# A helical minibinder against ribosomal protein bS6

The target is small ribosomal subunit protein bS6 from Candidatus Collierbacteria: METQYELIALFPTKMNDIMAEKTLADLSKASKFKVVEVDKWGIKQLAYPIKKETKAYYLRLVIEGGDTKTLANSLKLDESLLRHLLVKSDAKVPAKKAVKVGKETK

The starting design is a 79-residue minibinder: GEEISLEELEKLIEKVSDEYMERFAQEVLRRLERGEIEISEKVFRKLYRKAIIVGFGESEERAYEFWELLRRIRKYARQ

Computed backbone of the complex, before any changes:
């Protein structure tokens, strides 16, 4: 079983949501992570501005199997992110359970 | 203690204000620890999303603090 992590990041709203998703997925894949789940939380108001932004696009990934030190450094250096959180997941999200699982559940 | 249905908990989560989010989540955990309420994975994910959004609005450190609290709550989530 691969260790799963949660990566949550905030992007400026001027960034296209497709571009934000691609940026975060590419950073993860470059650090050898497999993307297991993508949660698009959308645009939310910030209680206090971050770099003059009053809103941000929130995106959450579940990722597994990669190099967390490399990813953490890449996230810290990426100027397109407003904020990020990379944490180890205690619960497993089923990775790409397709035909062999055979059912969809809620 | 008062018992709250899963449906009532979900509605409370939707209505809790940002400024009370931490106190609310702490009370949810306290009641879960006492067996006074239950939480489903679906309802937990709603709490998780809302609380993390509140934390990130303040700082990365606050988001992490909320994540730690939510991780304790998640242990009680069912399917």
């Amino acid at each position: 079983m691969e260790t799963q992590y949660e990566l949550i990041a905030l992007f400026p709203t001027k960034m296209n949501d497709i571009m934000a998703e691609k940026t975060l997925a590419d950073l993860s894949k470059a650090s050898k992570f497999k993307v297991v789940e993508v949660d698009k939380w959308g645009i939310k108001q910030l209680a206090y501005p971050i770099k003059k932004e009053t809103k941000a696009y929130y995106l959450r990934l579940v990722i597994e199997g990669g190099d967390t030190k490399t990813l953490a450094n890449s996230l810290k250096l990426d100027e397109s992110l407003l904020r990020h959180l990379l944490v180890k997941s205690d619960a497993k999200v089923p990775a790409k359970k397709a035909v062999k699982v055979g059912k969809e559940t809620k | 203690g008062e018992e709250i249905s899963l449906e009532e908990l979900e509605k409370l989560i939707e209505k809790v204000s940002d400024e009370y989010m931490e106190r609310f989540a702490q009370e949810v955990l306290r009641r879960l620890e006492r067996g006074e309420i239950e939480i489903s994975e679906k309802v937990f994910r709603k709490l998780y999303r809302k609380a993390i959004i509140v934390g990130f609005g303040e700082s990365e450190e606050r988001a992490y603090e909320f994540w730690e609290l939510l991780r304790r709550i998640r242990k009680y989530a069912r399917q």

The site lies mainly on the target's β-strands, where Ile8, Leu10, Trp41, Tyr58, Leu85 and Val87 offer a hydrophobic surface bordered by Glu6, Arg60, Arg83 and Asp90. The binder meets it with helix 3, bearing Tyr48, Ile52, Ile53 and Phe56, and helix 4, bearing Glu60, Tyr64, Trp67 and Arg71.

Every structure and binding effect described here is computed rather than measured. Each design is built from, and compared with, the incumbent, the best design so far.

## Ser59→His + Glu60→Leu + Trp67→Phe + Arg71→Val

This combination is predicted to be very harmful. Binder Leu60 loses the glutamate's hydrogen bond to the backbone of target His84, and Val71 cannot replace the salt bridge to target Asp90. Binder Phe67 still touches target Val87 and His59 remains peripheral, so the lost polar contacts are the likelier cause.

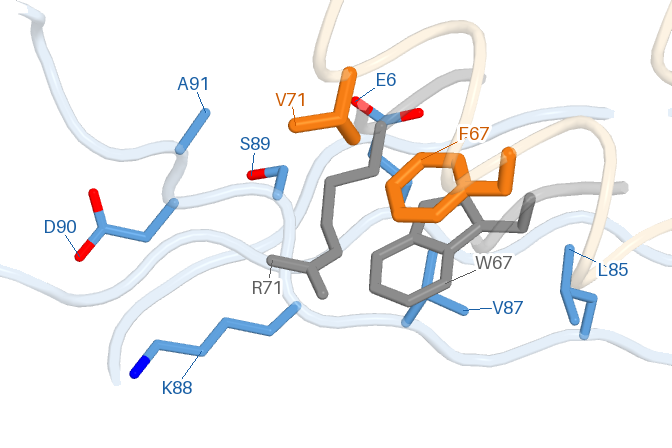
Trp67→Phe and Arg71→Val near target Val87 and Asp90, with old side chains gray, new ones orange and target residues blue. Only one of the repeated predictions is pictured each time, with dashes for its possible hydrogen bonds; the discussion ignores those that don't recur across predictions.

## Ser17→Pro + Trp67→Tyr

The pair comes out behind in the prediction. Binder Tyr67 keeps the contact with target Val87 and adds a hydrogen bond to the Lys88 backbone, while binder Arg74 leaves target Ala91. Position 17 lies in a binder loop away from the interface, and the contacts offer no clear explanation.

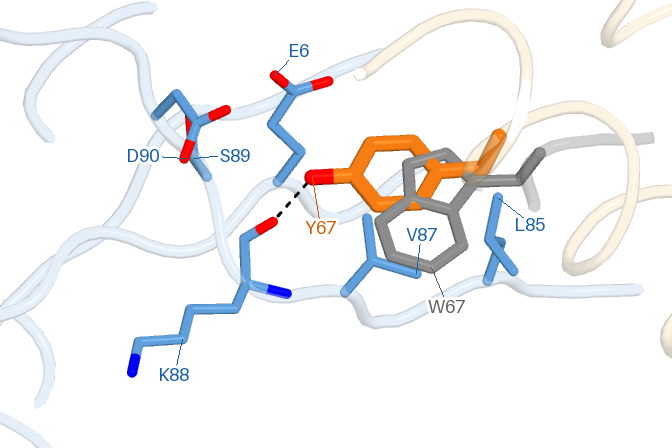
Trp67→Tyr beside target Val87 and Lys88.

## Arg45→Tyr + Phe56→Trp

These substitutions are predicted to destabilize the complex severely, leaving no reliable binding mode. Binder Arg45 had paired with target Glu37 and Asp39, which tyrosine's neutral ring cannot do. Binder Phe56 sat among target Ile8, Leu10, Tyr58 and Leu85, where tryptophan may be too bulky.

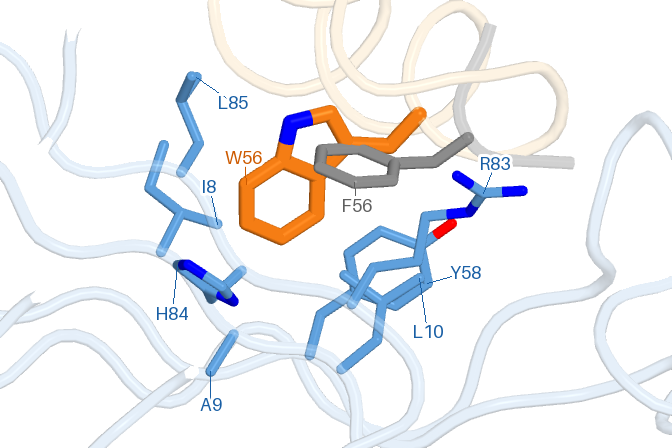
Phe56→Trp among target Ile8, Leu10, Tyr58 and Leu85.

## Tyr48→Ile + Ile53→Thr

The design falls far behind in the prediction and cannot be placed with confidence. Isoleucine lacks the hydroxyl that linked binder Tyr48 to target Glu6. Threonine offers less nonpolar surface than binder Ile53 laid against target Trp41, Lys44 and Tyr58. Either loss could loosen helix 3.

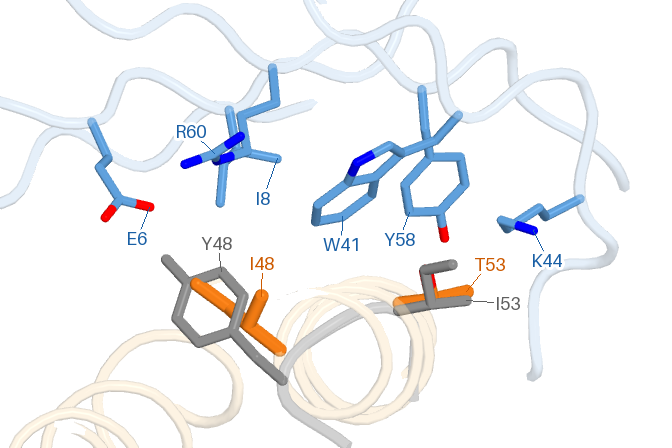
Tyr48→Ile and Ile53→Thr near target Glu6, Trp41 and Tyr58.

## Ile52→Tyr + Gly57→Val + Ser59→Asp + Trp67→Tyr

The predicted effect is strongly harmful, and the binder's position becomes uncertain. Binder Ile52 fitted against target Ile8 and Trp41, and Gly57 skimmed the target surface. Enlarging both plausibly crowds the interface, although the other substitutions may contribute.

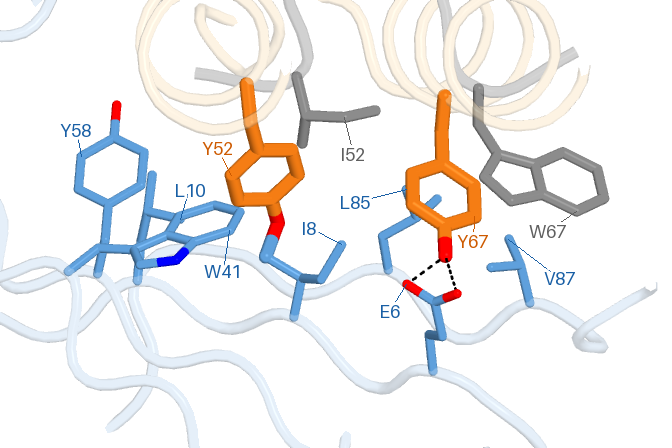
Ile52→Tyr and Trp67→Tyr with target Ile8, Trp41 and Val87.

## Glu60→Ser + Arg71→Gln

Together these are predicted to destabilize the complex. Binder Ser60 preserves the hydrogen bond to the target's His84 backbone but no longer rests against Arg83. Neutral Gln71 only grazes target Asp90. The lost packing and salt bridge apparently outweigh a new backbone hydrogen bond from binder Gly57 to target Arg83.

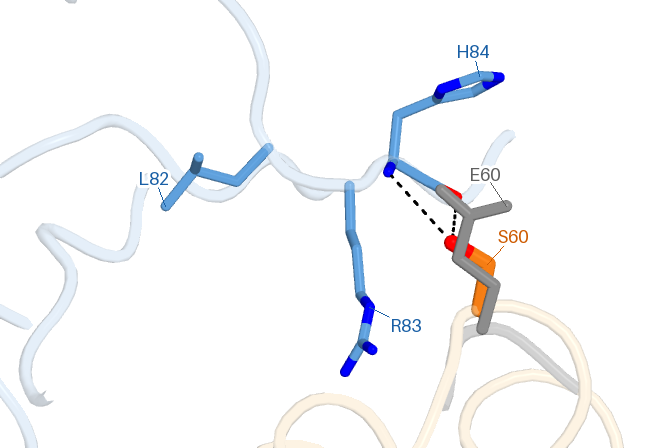
Glu60→Ser beside target Arg83 and His84.

## Arg49→Tyr + Ile52→Val + Phe56→Trp + Glu60→Met

This design comes out far behind, with no dependable predicted arrangement. Binder Arg49 and Ile52 both leaned on target Trp41, and methionine is a poor substitute for Glu60 as a hydrogen-bond partner. Tryptophan at binder position 56 again accompanies a large loss, though it is not tested alone.

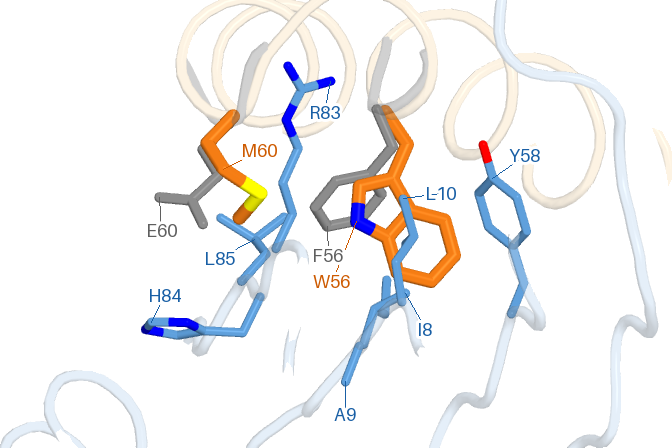
Phe56→Trp and Glu60→Met, overlaid on the incumbent's pose, near target Leu10, Arg83 and His84.

## Tyr48→Asn + Ile53→Pro + Phe56→Tyr + Arg71→Asn

The set is predicted to be highly destabilizing, and no convincing complex forms in the model. Proline may distort binder helix 3, while Tyr56 brings a hydroxyl into largely nonpolar surroundings. The short asparagines are unlikely to reproduce the old contacts with target Glu6 and Asp90.

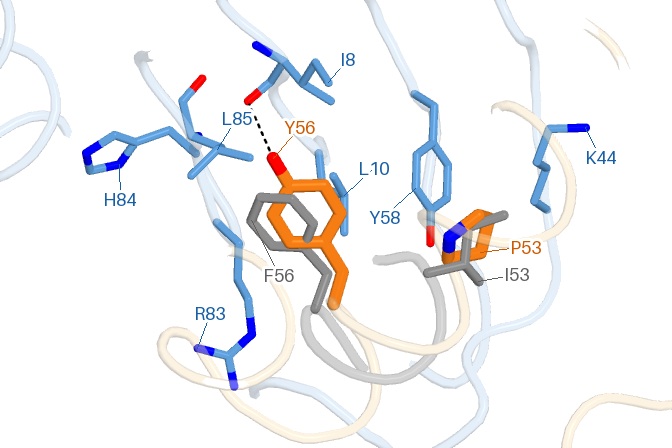
Phe56→Tyr and Ile53→Pro near target Ile8, Lys44 and Tyr58.

## Phe56→Leu + Tyr64→Arg

This pair comes out ahead in the prediction and becomes the incumbent. Binder Leu56 retains target Ile8, Leu10, His84 and Leu85, and its backbone still bonds to Arg83, but it gives up Tyr58. Binder Arg64 keeps target Leu85 and releases Val87.

Elsewhere, binder Ile52 reaches target Leu85 and Gly57 gains a backbone hydrogen bond to Arg83, while binder Arg45 parts from target Asp39 and Tyr48 from Ile8. The smaller leucine may let helix 3 settle more comfortably, but neither substitution can be credited separately.

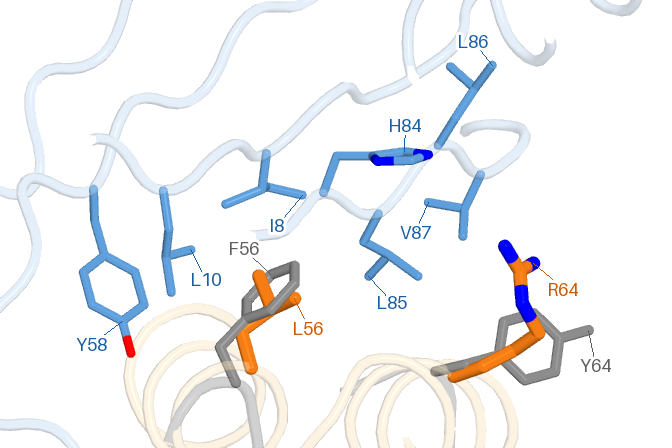
Phe56→Leu and Tyr64→Arg against target Ile8, Leu10, Leu85 and Val87.

## Tyr48→Pro + Ala63→Met + Arg64→Leu + Arg74→Lys

Against the new incumbent, these are predicted to be very harmful, leaving the binding mode unresolved. Proline removes binder Tyr48's hydrogen bond to target Glu6 and may bend the helix. Methionine could also crowd target Leu85, which the binder's small Ala63 already touches.

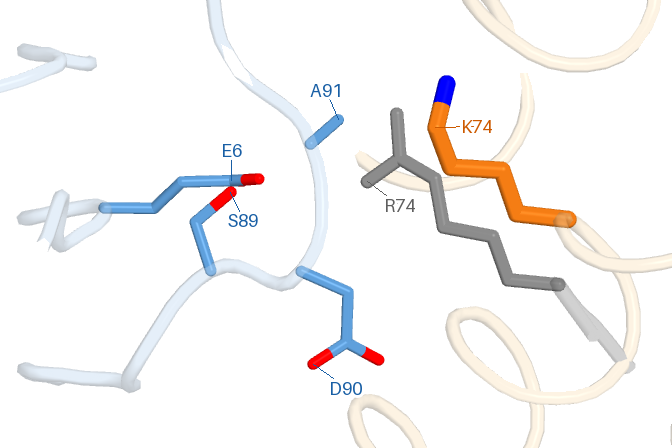
Arg74→Lys near target Asp90 and Ala91.

## Glu41→Gln + Arg49→Leu + Leu56→Tyr + Glu58→Arg

The prediction puts this design far behind, without a trustworthy placement. Binder Tyr56 replaces a compact hydrophobe with a larger, partly polar ring. Binder Glu58 had bonded through its backbone to target Arg83, so an arginine there may introduce charge repulsion.

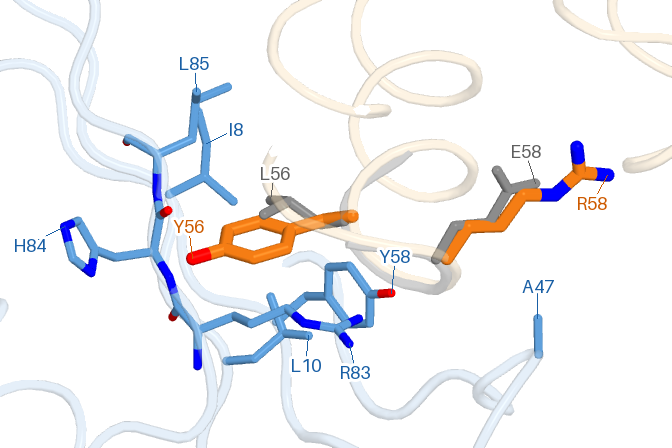
Leu56→Tyr and Glu58→Arg, superimposed on the incumbent's pose, near target Leu10, Tyr58 and Arg83.

## Arg45→Glu + Trp67→Tyr

The pair is predicted to be harmless but offers no clear gain, so the incumbent stays. Binder position 45 has no lasting target contact before or after. Tyr67 again bonds to the backbone of target Lys88, while binder Glu60 loses its bond to target His84. Since Tyr67 is tolerated here, the earlier setback alongside Pro17 may reflect that proline or the different background.

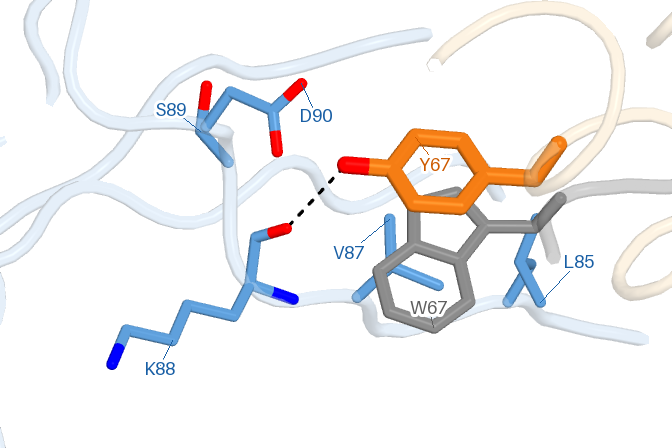
Trp67→Tyr alongside target Val87, Lys88 and Asp90.

## Tyr48→Met + Leu56→Thr + Glu58→Trp + Arg71→His

A large destabilization is predicted, with no well-defined complex. Binder Met48 has no hydroxyl for target Glu6, Thr56 probably underfills the space by target Ile8 and Leu10, and His71 is a short, mostly neutral partner for target Asp90.

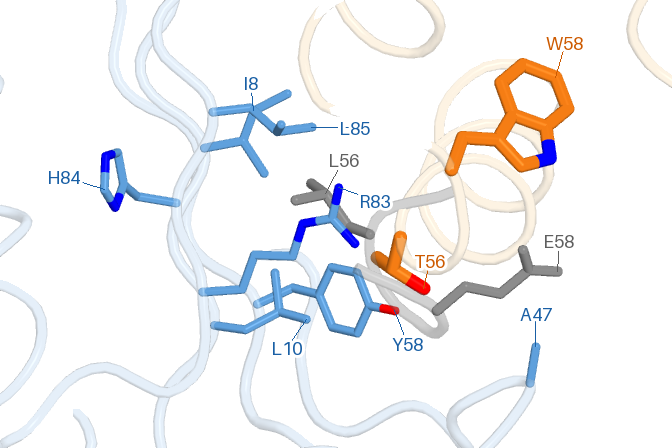
Leu56→Thr and Glu58→Trp near target Ile8, Leu10 and Arg83.

## Glu41→Ile + Leu56→Gln + Arg64→Ser + Arg71→Lys

These substitutions come out far behind in the prediction, and the docking is uncertain. Binder Gln56 would put an amide against the target's hydrophobic strands, probably at a cost in desolvation. Ser64 also lacks the long side chain that lay on target Leu85.

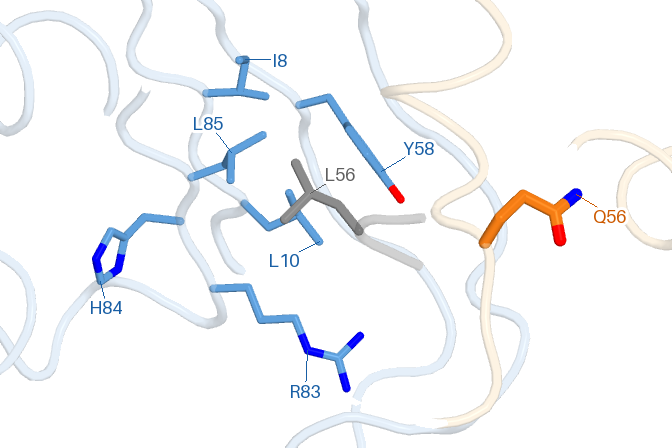
Leu56→Gln, mapped onto the incumbent's pose, among target Ile8, Leu10 and Leu85.

## Leu6→Ser + Phe44→Tyr + Arg45→Glu + Phe66→Lys

This combination is predicted to be helpful and becomes the incumbent. None of these binder positions holds a persistent target contact, before or after. Instead, binder Tyr48 gains packing and a hydrogen bond with target Arg60, and binder Arg64 bonds to the backbone of target Leu86.

The benefit therefore seems indirect, perhaps a shift in how the helices sit. Glu45 may suit the nearby target Arg60, but it brought no gain when paired with Tyr67, and no single substitution can claim this one.

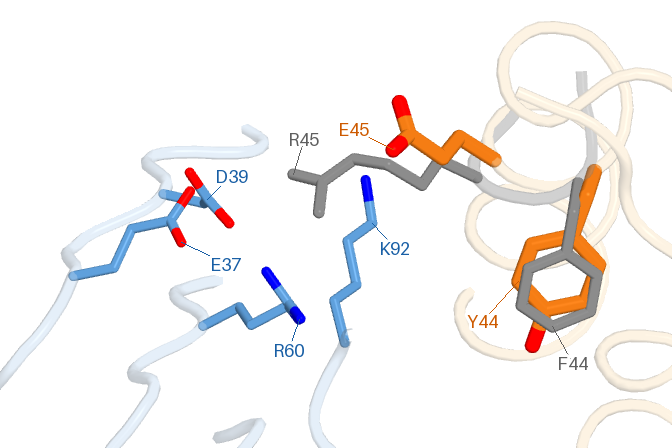
Arg45→Glu and Phe44→Tyr with target Glu37, Asp39, Arg60 and Lys92.

## Tyr48→Pro + Glu58→Asp

The prediction is of severe harm, with no credible binding geometry. Binder Tyr48 now links target Glu6 and Arg60 while resting on Trp41, and proline can reproduce little of this. Binder Asp58 keeps the glutamate's charge, making the proline the stronger suspect.

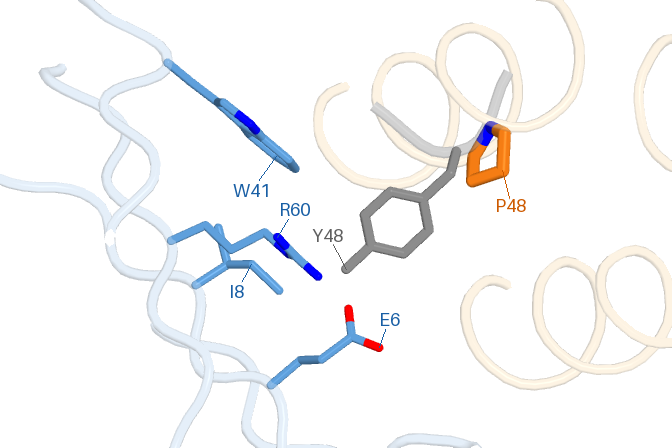
Tyr48→Pro, laid over the incumbent's pose, near target Glu6, Trp41 and Arg60.

## Tyr48→Phe + Arg49→Asp + Glu58→Lys + Gln79→Asn

The design is predicted to destabilize the complex greatly and finds no assured position. Binder Phe48 keeps the ring but loses the hydroxyl, and Asp49 offers little surface to target Trp41. Binder Lys58 also places positive charge near target Arg83, so the hydroxyl's importance is suggested rather than isolated.

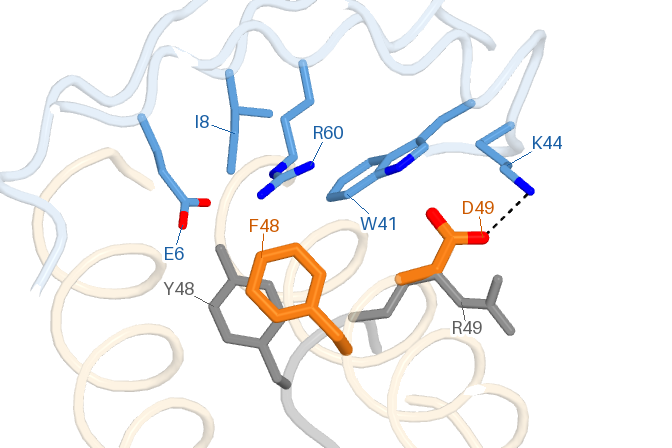
Tyr48→Phe and Arg49→Asp near target Glu6, Trp41 and Arg60.

## Leu56→Arg + Glu60→Asp + Ala63→Glu + Arg64→Phe

This set lands far behind in the prediction, again without a settled binding mode. Binder Arg56 and Glu63 bring charges to the nonpolar patch around target Leu85. The shorter Asp60 may shift the contacts with target Arg83 and His84, and Phe64 has no side-chain donor for the target's Leu86 backbone.

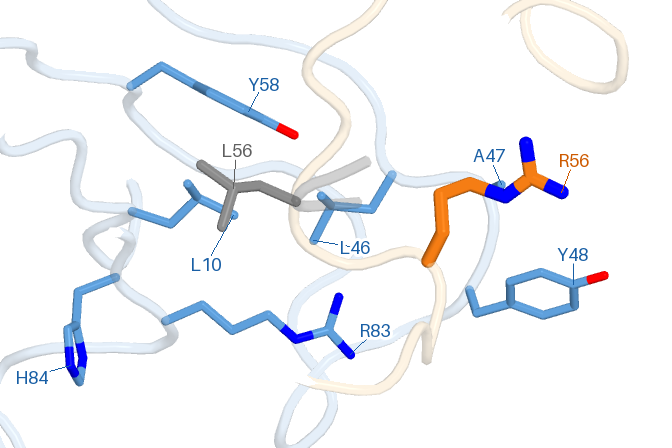
Leu56→Arg, placed on the incumbent's pose, near target Leu10, Tyr58 and Arg83.

## The final design

The best design carries Phe56→Leu + Tyr64→Arg and Leu6→Ser + Phe44→Tyr + Arg45→Glu + Phe66→Lys. It comes out far ahead of the start in the prediction, with a confidently modelled interface.

Its sequence is: GEEISSEELEKLIEKVSDEYMERFAQEVLRRLERGEIEISEKVYEKLYRKAIIVGLGESEERAREKWELLRRIRKYARQ

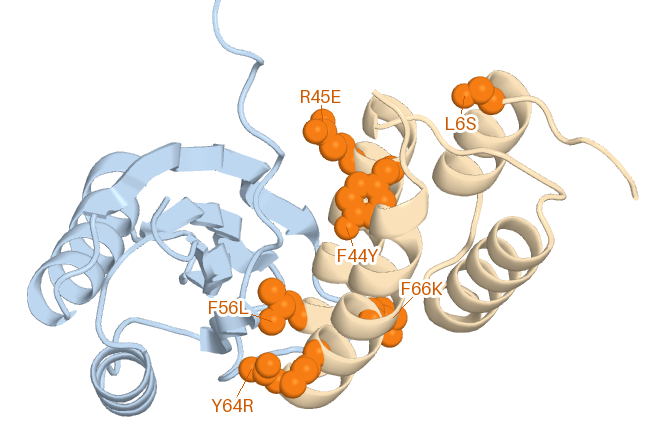
The final complex, with the target pale blue, the binder pale orange and side chains that differ from the start as orange spheres.

## What this target wants from a binder

The predictions favor aliphatic side chains at the center of helix 3: binder Ile52, Ile53 and Leu56 cover target Ile8, Leu10, Trp41, Tyr58 and Leu85. Position 56 accommodates leucine or phenylalanine, whereas every design with a bulkier, polar or charged residue there fares much worse. Binder position 48 favors tyrosine, whose ring meets target Trp41 and whose hydroxyl can serve Glu6 and Arg60. Beside it, Arg49 supplies a long side chain against target Trp41.

On helix 4, the predictions favor Glu60 and Arg64 for hydrogen bonds to the target's His84 and Leu86 backbone, a small residue at 63, and an aromatic at 67 over target Val87. Every design replacing binder Arg71, near target Asp90, falls behind.

They disfavor proline within helix 3, bulk at binder positions 52, 57 and 63, and positive charge at 58 near target Arg83. Because substitutions always came in groups, these preferences are inferences from patterns across the designs.